How can a small protein hold a surface that mixes exposed strand backbone, greasy side chains and lysines? Backbone needs hydrogen-bond partners, hydrocarbon favors burial, and charges resist losing their water. Here that surface belongs to a GNAT family protein from Pedobacter, and the binder is a 79-residue miniprotein. Every structure and binding effect is a computer prediction, not a measurement.

Target sequence: MKTEIYLRPLTVEDATISSKWRNDPKIWVFTKFVSSGYITSEMERQWILDRINRENEKRFAICLKINNQYIGNIQLLNITTESAEFHLFIGERQFWGKGVGYCASILLLKYAFYNLDLNCIFLEVHADNLAAFSIYKKVGFKPITQSGNFIRMGIDAKSLKGITLTT

Starting binder: MKEKILKQLKEKLPEYYEEIKEALEKKEEEAKEAGKEMKIKMVHALFLEEQGLIALNIHYELDGKEKVEEFGEIDLPEN

Structure prediction before any mutation:
């Protein structure tokens, strides 16, 4: 059964939810994130405000269609004229293994390749995060190299062929 | 605006025209029933050959708020 989602721009009001995720160590076990203490909603709000004003980043909230619940973040970082770095996390752990990562990835890659006219997208995934690696392979990402515990993967626009209809 | 989308749809995806048109009309009716203004910016038909389907994705505004989502899937014929 496929969990239906949509993406919308991240807002500072999302901080009341996402600050709770920052304090959940299970969310970050496969990341390079190291917490330096409790993260308040106001600290998260200021962090989001700084990030959504950056010209080379595009940050989205992942929301459920059924009730608009905000459940995770997906973003493009270090955007150039050709490429960007892909980041994804699902903050609400009950939605892990429900197809959310796959669906969100397809939506973001479509945005990257067709709205932003980028040619390739890269990500890094922890080698022991087999679930995420499997999702990214299914999406069409291919491994390029490994540095320490992280595998760098990439996908080019040719891997996600489509037809665009625009106004 | 929708007329430009439907014209392109008829030209580029004639086999799926009615099904995609119906899905778009459903999205518009949902917005109307909610009393919200919908503006379509882009529609994409994405070929997911390994899954044997076409994923229909839409980028639109609902009362000025941007949304990106999948609004339908169509089984790919194989011949």
């Amino acid at each position: 059964m496929k969990t239906e989602i949509y993406l919308r721009p991240l807002t500072v009001e999302d901080a009341t939810i996402s600050s709770k995720w920052r304090n959940d160590p299970k969310i970050w076990v496969f990341t390079k994130f190291v917490s330096s203490g409790y993260i308040t909603s106001e600290m998260e709000r200021q962090w989001i405000l700084d990030r959504i004003n950056r010209e080379n980043e595009k940050r989205f909230a992942i929301c459920l269609k059924i009730n608009n619940q905000y459940i995770g973040n997906i973003q493009l970082l270090n955007i150039t004229t050709e490429s960007a770095e892909f980041h994804l996390f699902i903050g609400e752990r009950q939605f892990w293994g429900k197809g959310v990562g796959y669906c969100a990835s397809i939506l973001l890659l479509k945005y990257a390749f067709y709205n932003l006219d980028l040619n390739c997208i890269f990500l890094e995934v922890h080698a022991d995060n087999l679930a995420a690696f499997s999702i990214y392979k299914k999406v069409g990402f291919k491994p390029i190299t490994q540095s320490g515990n992280f595998i760098r993967m990439g996908i080019d626009a040719k891997s996600l062929k489509g037809i665009t209809l625009t106004t | 605006m929708k007329e430009k989308i439907l014209k392109q749809l008829k030209e580029k995806l004639p086999e799926y025209y009615e099904e995609i048109k119906e899905a778009l009309e459903k999205k518009e009716e949902e917005a109307k029933e909610a009393g919200k203004e919908m503006k379509i910016k882009m529609v994409h038909a994405l070929f997911l050959e390994e899954q044997g389907l076409i994923a229909l994705n839409i980028h639109y505004e609902l009362d000025g708020k941007e949304k990106v989502e999948e609004f339908g899937e169509i089984d790919l014929p194989e011949n």

Each round mutates the reference, the best binder so far, and is compared with it.

Problem: Leu13, in the loop after the binder's first helix, rests against target Ile163. What does Leu13Tyr do?

Solution: The predicted effect is strongly negative, and the mutation is dropped. No reliable binding arrangement emerges, perhaps because the larger ring cannot fit where leucine sits.

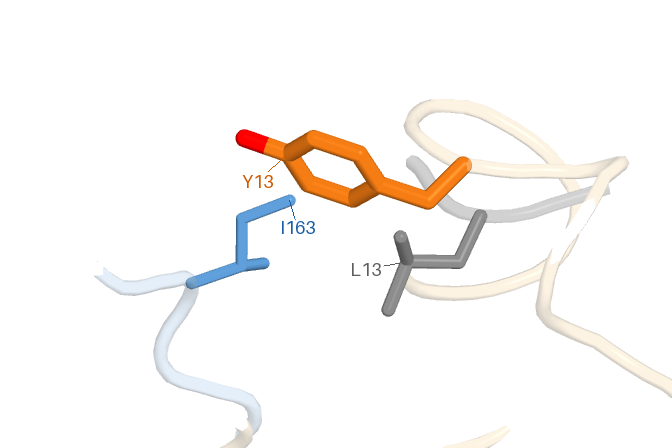
Leu13Tyr, laid onto the earlier design's pose near Ile163, with the old side chain gray, the new one orange and target residues blue. In every panel, a dashed line is a polar contact in that particular model; the discussion ignores those that don't recur across predictions.

Problem: Asn57, on the binder's second strand, lies against Leu107 and Lys110 of a target helix. How does Asn57Leu fare?

Solution: The predicted effect is positive, so Leu57 enters the reference. It touches the same residues, but hydrocarbon probably suits a leucine and the greasy stem of a lysine better than a polar amide does.

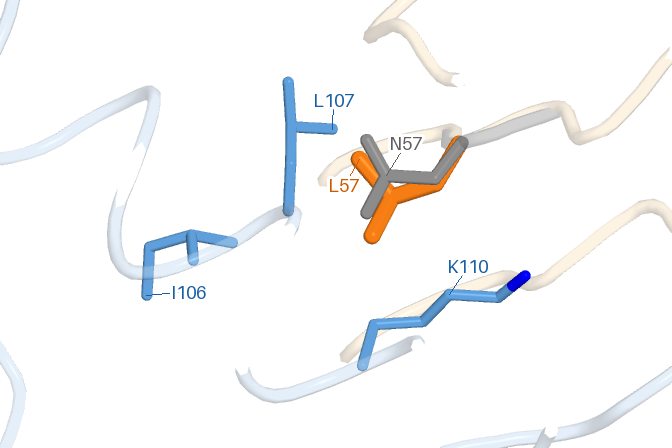
Asn57Leu beside target Ile106, Leu107 and Lys110.

Problem: The binder's second-strand His59 hydrogen-bonds to target Asn115, while its third-strand Glu69 touches target Tyr6 and forms a salt bridge with target Lys65. What follows from His59Leu with Glu69Tyr?

Solution: The pair has a strongly negative predicted effect and is discarded. Leu59 only grazes Asn115, while Tyr69 meets target Phe60 and Tyr111 and bonds to the backbone of target Leu7. Backbone bonds to target Lys161 and Thr164 vanish elsewhere. The strand may have shifted, though neither mutation can be singled out.

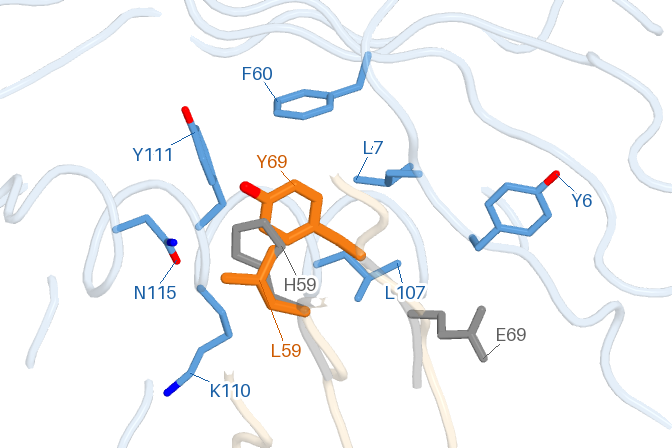
Glu69Tyr and His59Leu with target Tyr6, Leu7, Phe60, Tyr111 and Asn115.

Problem: Glu66, on the binder's third strand, touches target Pro9. What happens when Glu66Arg reverses its charge?

Solution: The reference stands, because the predicted effect is strongly negative. The complex cannot be modelled with confidence. A positive charge near target Arg8 might be unwelcome, but the proline contact alone does not explain this.

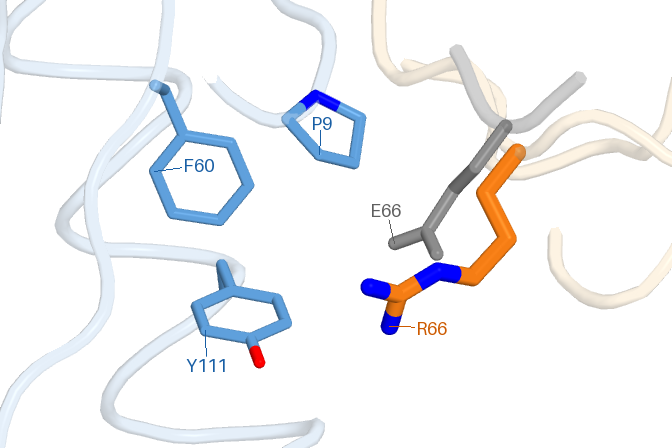
Glu66Arg near target Pro9, Phe60 and Tyr111.

Problem: Phe47, on the binder's first strand, bonds backbone to backbone with target Lys161 and covers target Gly162 and Ile163. What does Phe47Gln bring?

Solution: It brings a negative predicted effect and is set aside. The backbone bond survives, and binder Glu49 gains a salt bridge to Lys161, but the side-chain packing disappears. Glutamine probably cannot replace the ring's broad nonpolar face.

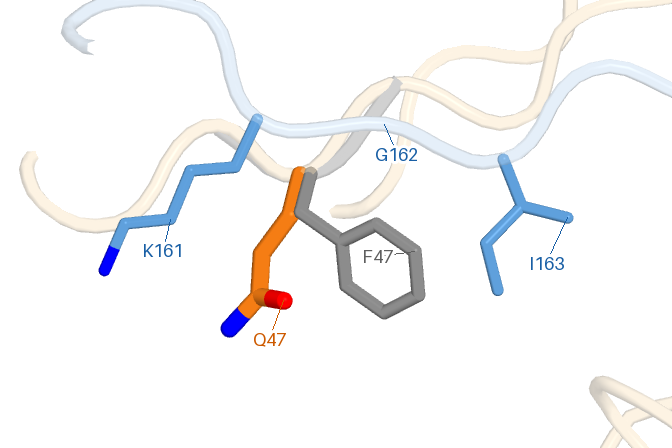
Phe47Gln alongside target Lys161, Gly162 and Ile163.

Problem: Take the same Phe47, together with Glu69 and its salt bridge to target Lys65. How do Phe47Leu and Glu69Leu perform?

Solution: Strongly negative is the predicted effect, and neither is kept. The binder finds no dependable placement. Losing the ring, the salt bridge or both could be responsible.

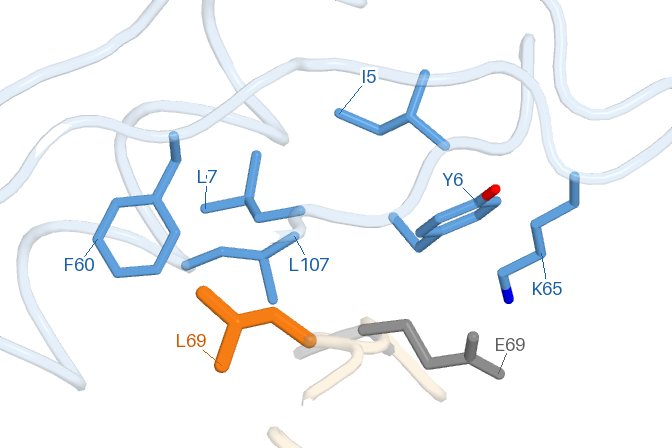
Glu69Leu, laid onto the earlier design's pose, near target Tyr6, Leu7 and Lys65.

Problem: The binder's first-strand Ala45 pairs its backbone with target Ile163, and its Glu66 touches target Pro9. What comes of Ala45Met with Glu66Arg?

Solution: The predicted effect is strongly negative, leaving the reference unchanged. No trustworthy complex appears. Since Glu66Arg does this alone, we learn only that methionine does not rescue it.

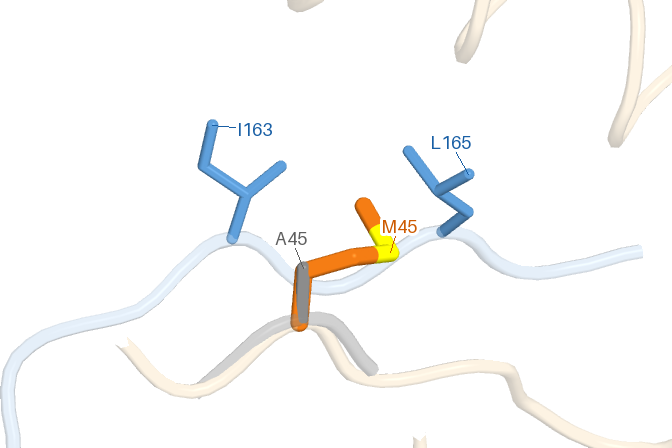
Ala45Met near target Ile163 and Leu165.

Problem: Leu46, on the binder's first strand, nestles against target Leu160. What is the effect of Leu46Phe?

Solution: The predicted effect is negative, so leucine stays. The ring keeps Leu160 and reaches target Lys110, which also gains a hydrogen bond from binder His44. These added contacts do not explain the decline, although the ring may fit less comfortably.

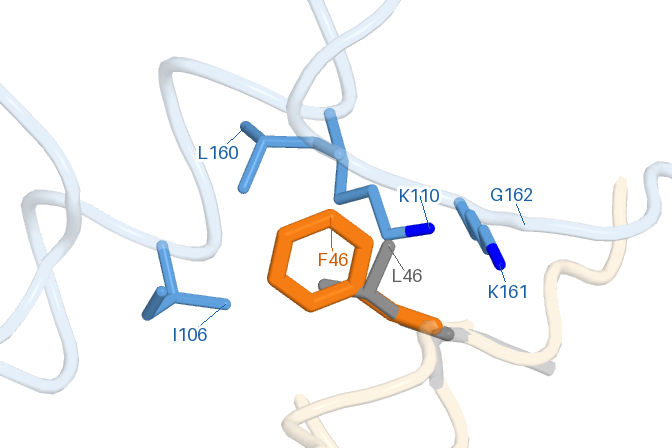
Leu46Phe among target Ile106, Lys110 and Leu160.

Problem: Lys4, in the binder's first helix, just brushes target Thr166 and Thr167. What does Lys4Thr change?

Solution: The predicted effect is neutral, and the reference keeps lysine. Threonine makes the same glancing contact, suggesting that this peripheral side chain contributes little.

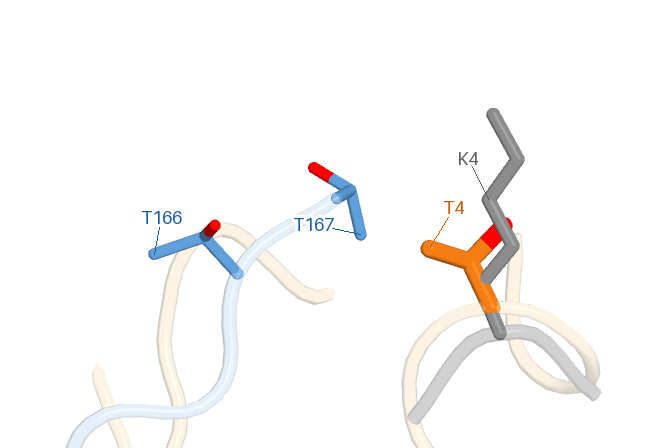
Lys4Thr beside target Thr166 and Thr167.

Problem: On the binder's third strand, Lys67 leans on target Tyr6, while Glu70 forms a salt bridge with target Lys2 and a backbone hydrogen bond to target Lys65. What do Lys67Arg and Glu70Ile do together?

Solution: Both join the reference, as their predicted effect is positive. Arg67 keeps its packing and adds hydrogen bonds to target Tyr6 and Asn68. Ile70 retains the backbone bond and trades the salt bridge for contact with target Cys103 and Leu107. Either the new bonds or the nonpolar burial could outweigh the losses, which include the bond from binder His59 to target Asn115.

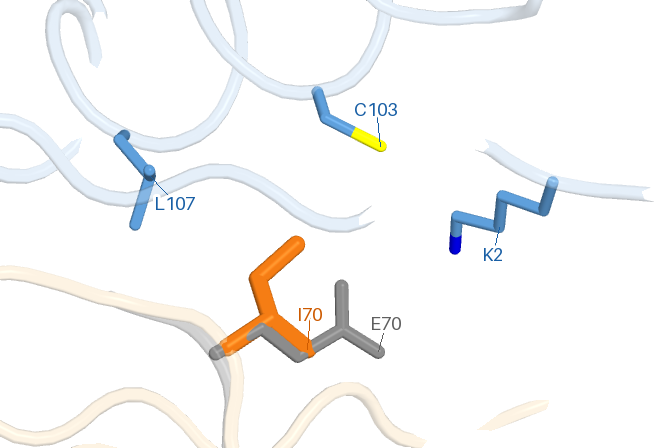
Glu70Ile with target Lys2, Cys103 and Leu107.

Problem: Binder Ala45 pairs with the backbone of target Ile163, and binder Arg67 now bonds to target Tyr6 and Asn68. How do Ala45Gly and Arg67Glu fare?

Solution: Their predicted effect is strongly negative, and both are rejected. Gly45 keeps its backbone bond. Glu67 gains a salt bridge to target Lys65 but loses arginine's hydrogen bonds, and the third strand's backbone bonds to target Leu7 and Lys65 disappear. That strand probably loosens, though glycine's flexibility may also cost something.

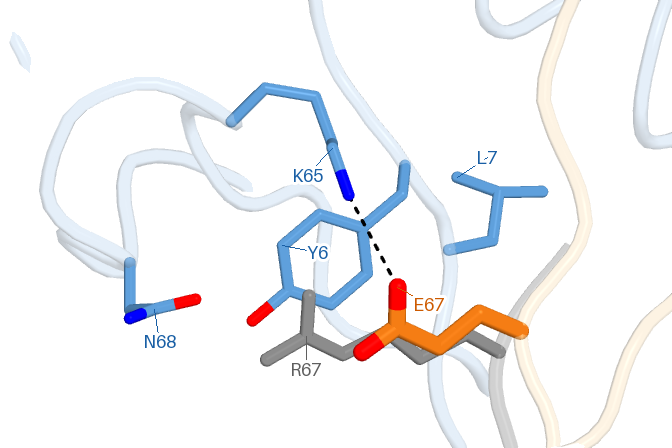
Arg67Glu near target Tyr6, Leu7, Lys65 and Asn68.

Problem: The binder's first-strand His44 sits among target Lys110, Tyr114 and Gly162 through Thr164, hydrogen-bonding to Thr164 and the Ile163 backbone. Binder Leu46 touches target Leu160. What about His44Tyr with Leu46Phe?

Solution: Neither is carried forward, given a strongly negative predicted effect. Tyr44 still touches Tyr114 and Thr164 but exchanges histidine's bonds for a bond to target Asn115, while Phe46 leaves Leu160 for Lys110. Leu46Phe alone has a milder cost on an earlier reference, so tyrosine plausibly adds to the damage.

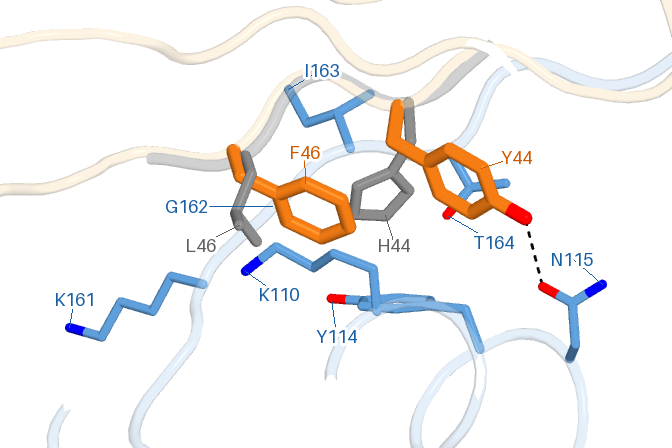
His44Tyr and Leu46Phe with target Lys110, Tyr114, Asn115, Ile163 and Thr164.

Problem: Met42, on the binder's first strand, touches target Thr164 and Thr166, whereas Ala55, on its second, has no lasting target contact. What results from Met42Glu with Ala55Glu?

Solution: A positive predicted effect makes this the new reference. Glu42 keeps Thr164 and forms a salt bridge with target Lys110. Glu55 hydrogen-bonds to target Tyr102 and lies against it and Ile106. Binder Leu48 also reaches Tyr102, and binder Glu50 pairs with target Lys142. Both new acids find suitable partners, so either may drive the gain.

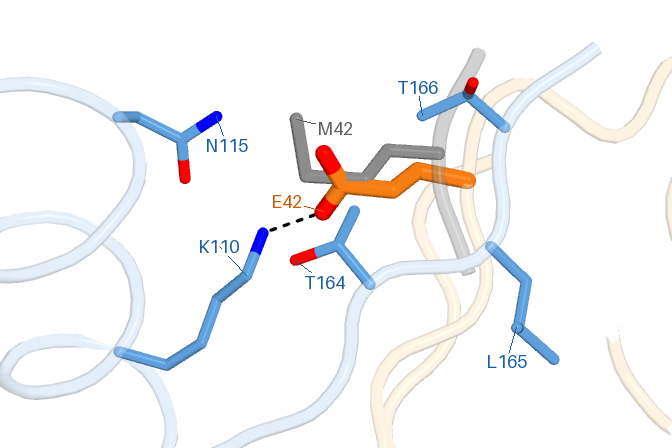
Met42Glu near target Lys110, Thr164 and Thr166.

Problem: On the third strand, the binder's own Lys65 makes no persistent target contact, while its Val68 pairs with the backbone of target Leu7 and touches Leu7 and Leu107. What do Lys65Gln and Val68Met do?

Solution: The predicted effect is essentially nil, so the reference holds. Gln65 skims target Tyr6 and Arg8. Met68 keeps its hold on Leu7 and swaps Leu107 for target Phe60 and Tyr111, apparently an even exchange of nonpolar contacts.

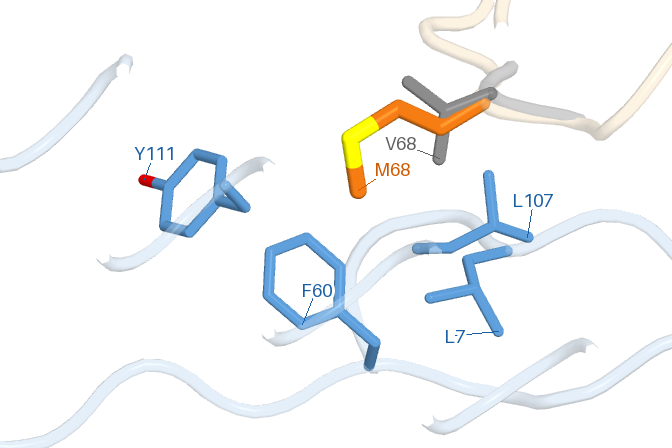
Val68Met among target Leu7, Phe60, Leu107 and Tyr111.

Problem: Binder Glu42 and Glu69 form salt bridges with target Lys110 and Lys65, respectively. What follows from Glu42Gln with Glu69Arg?

Solution: The predicted effect is negative, and both glutamates stay. Gln42 still hydrogen-bonds to Lys110, but without charge attraction, and Arg69 puts a positive charge beside Lys65. Poorer charge matching is the likely cause, though the separate costs are unknown.

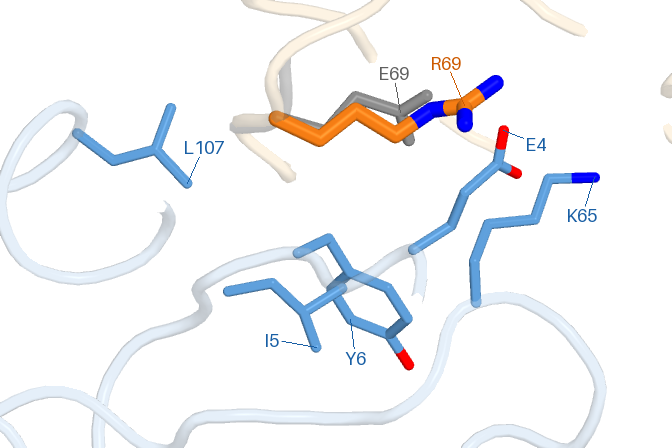
Glu69Arg beside target Tyr6 and Lys65.

Problem: Binder His44 bonds to target Thr164 beside Lys110 and Tyr114, and binder Leu57 contacts target Ile106, Leu107 and Lys110. How do His44Arg and Leu57Trp turn out?

Solution: With a strongly negative predicted effect, the pair is dropped. No convincing complex forms. Both replacements are bigger and may crowd the interface, and arginine could also repel Lys110.

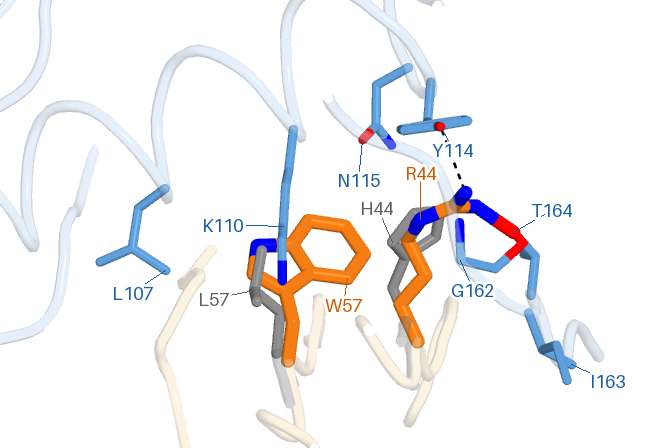
His44Arg and Leu57Trp with target Leu107, Lys110, Tyr114 and Thr164.

The best design overall comes from round 13 and carries Met42Glu, Ala55Glu, Asn57Leu, Lys67Arg and Glu70Ile. It is predicted to be far better than the start, with a confidently modelled interface.

Final binder: MKEKILKQLKEKLPEYYEEIKEALEKKEEEAKEAGKEMKIKEVHALFLEEQGLIELLIHYELDGKERVEIFGEIDLPEN

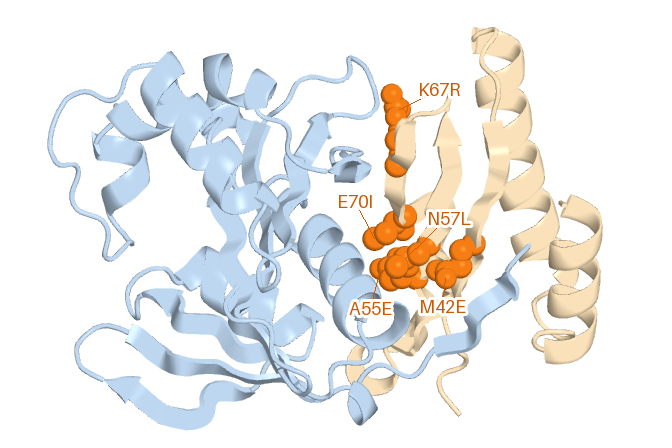
The whole final complex, with the target pale blue, the binder pale orange and side chains that differ from the start as orange spheres.

What does this target want? The predictions favor backbone pairing on both flanks: binder positions 43, 45 and 47 with target Leu165, Ile163 and Lys161, and binder position 68 with target Leu7. They favor leucine at binder positions 13, 46 and 57, and phenylalanine at 47, against nonpolar target surface. With less certainty, because these mutations come in pairs, they favor isoleucine at 70, hydrogen bonding from histidine at 44, glutamate at 55 and arginine at 67, and glutamates at 42 and 69 facing target lysines. They disfavor larger rings at 13 and 46, glutamine at 47, arginine at 66, and combinations that enlarge His44, remove the acid at 69 or disturb the strand pairing.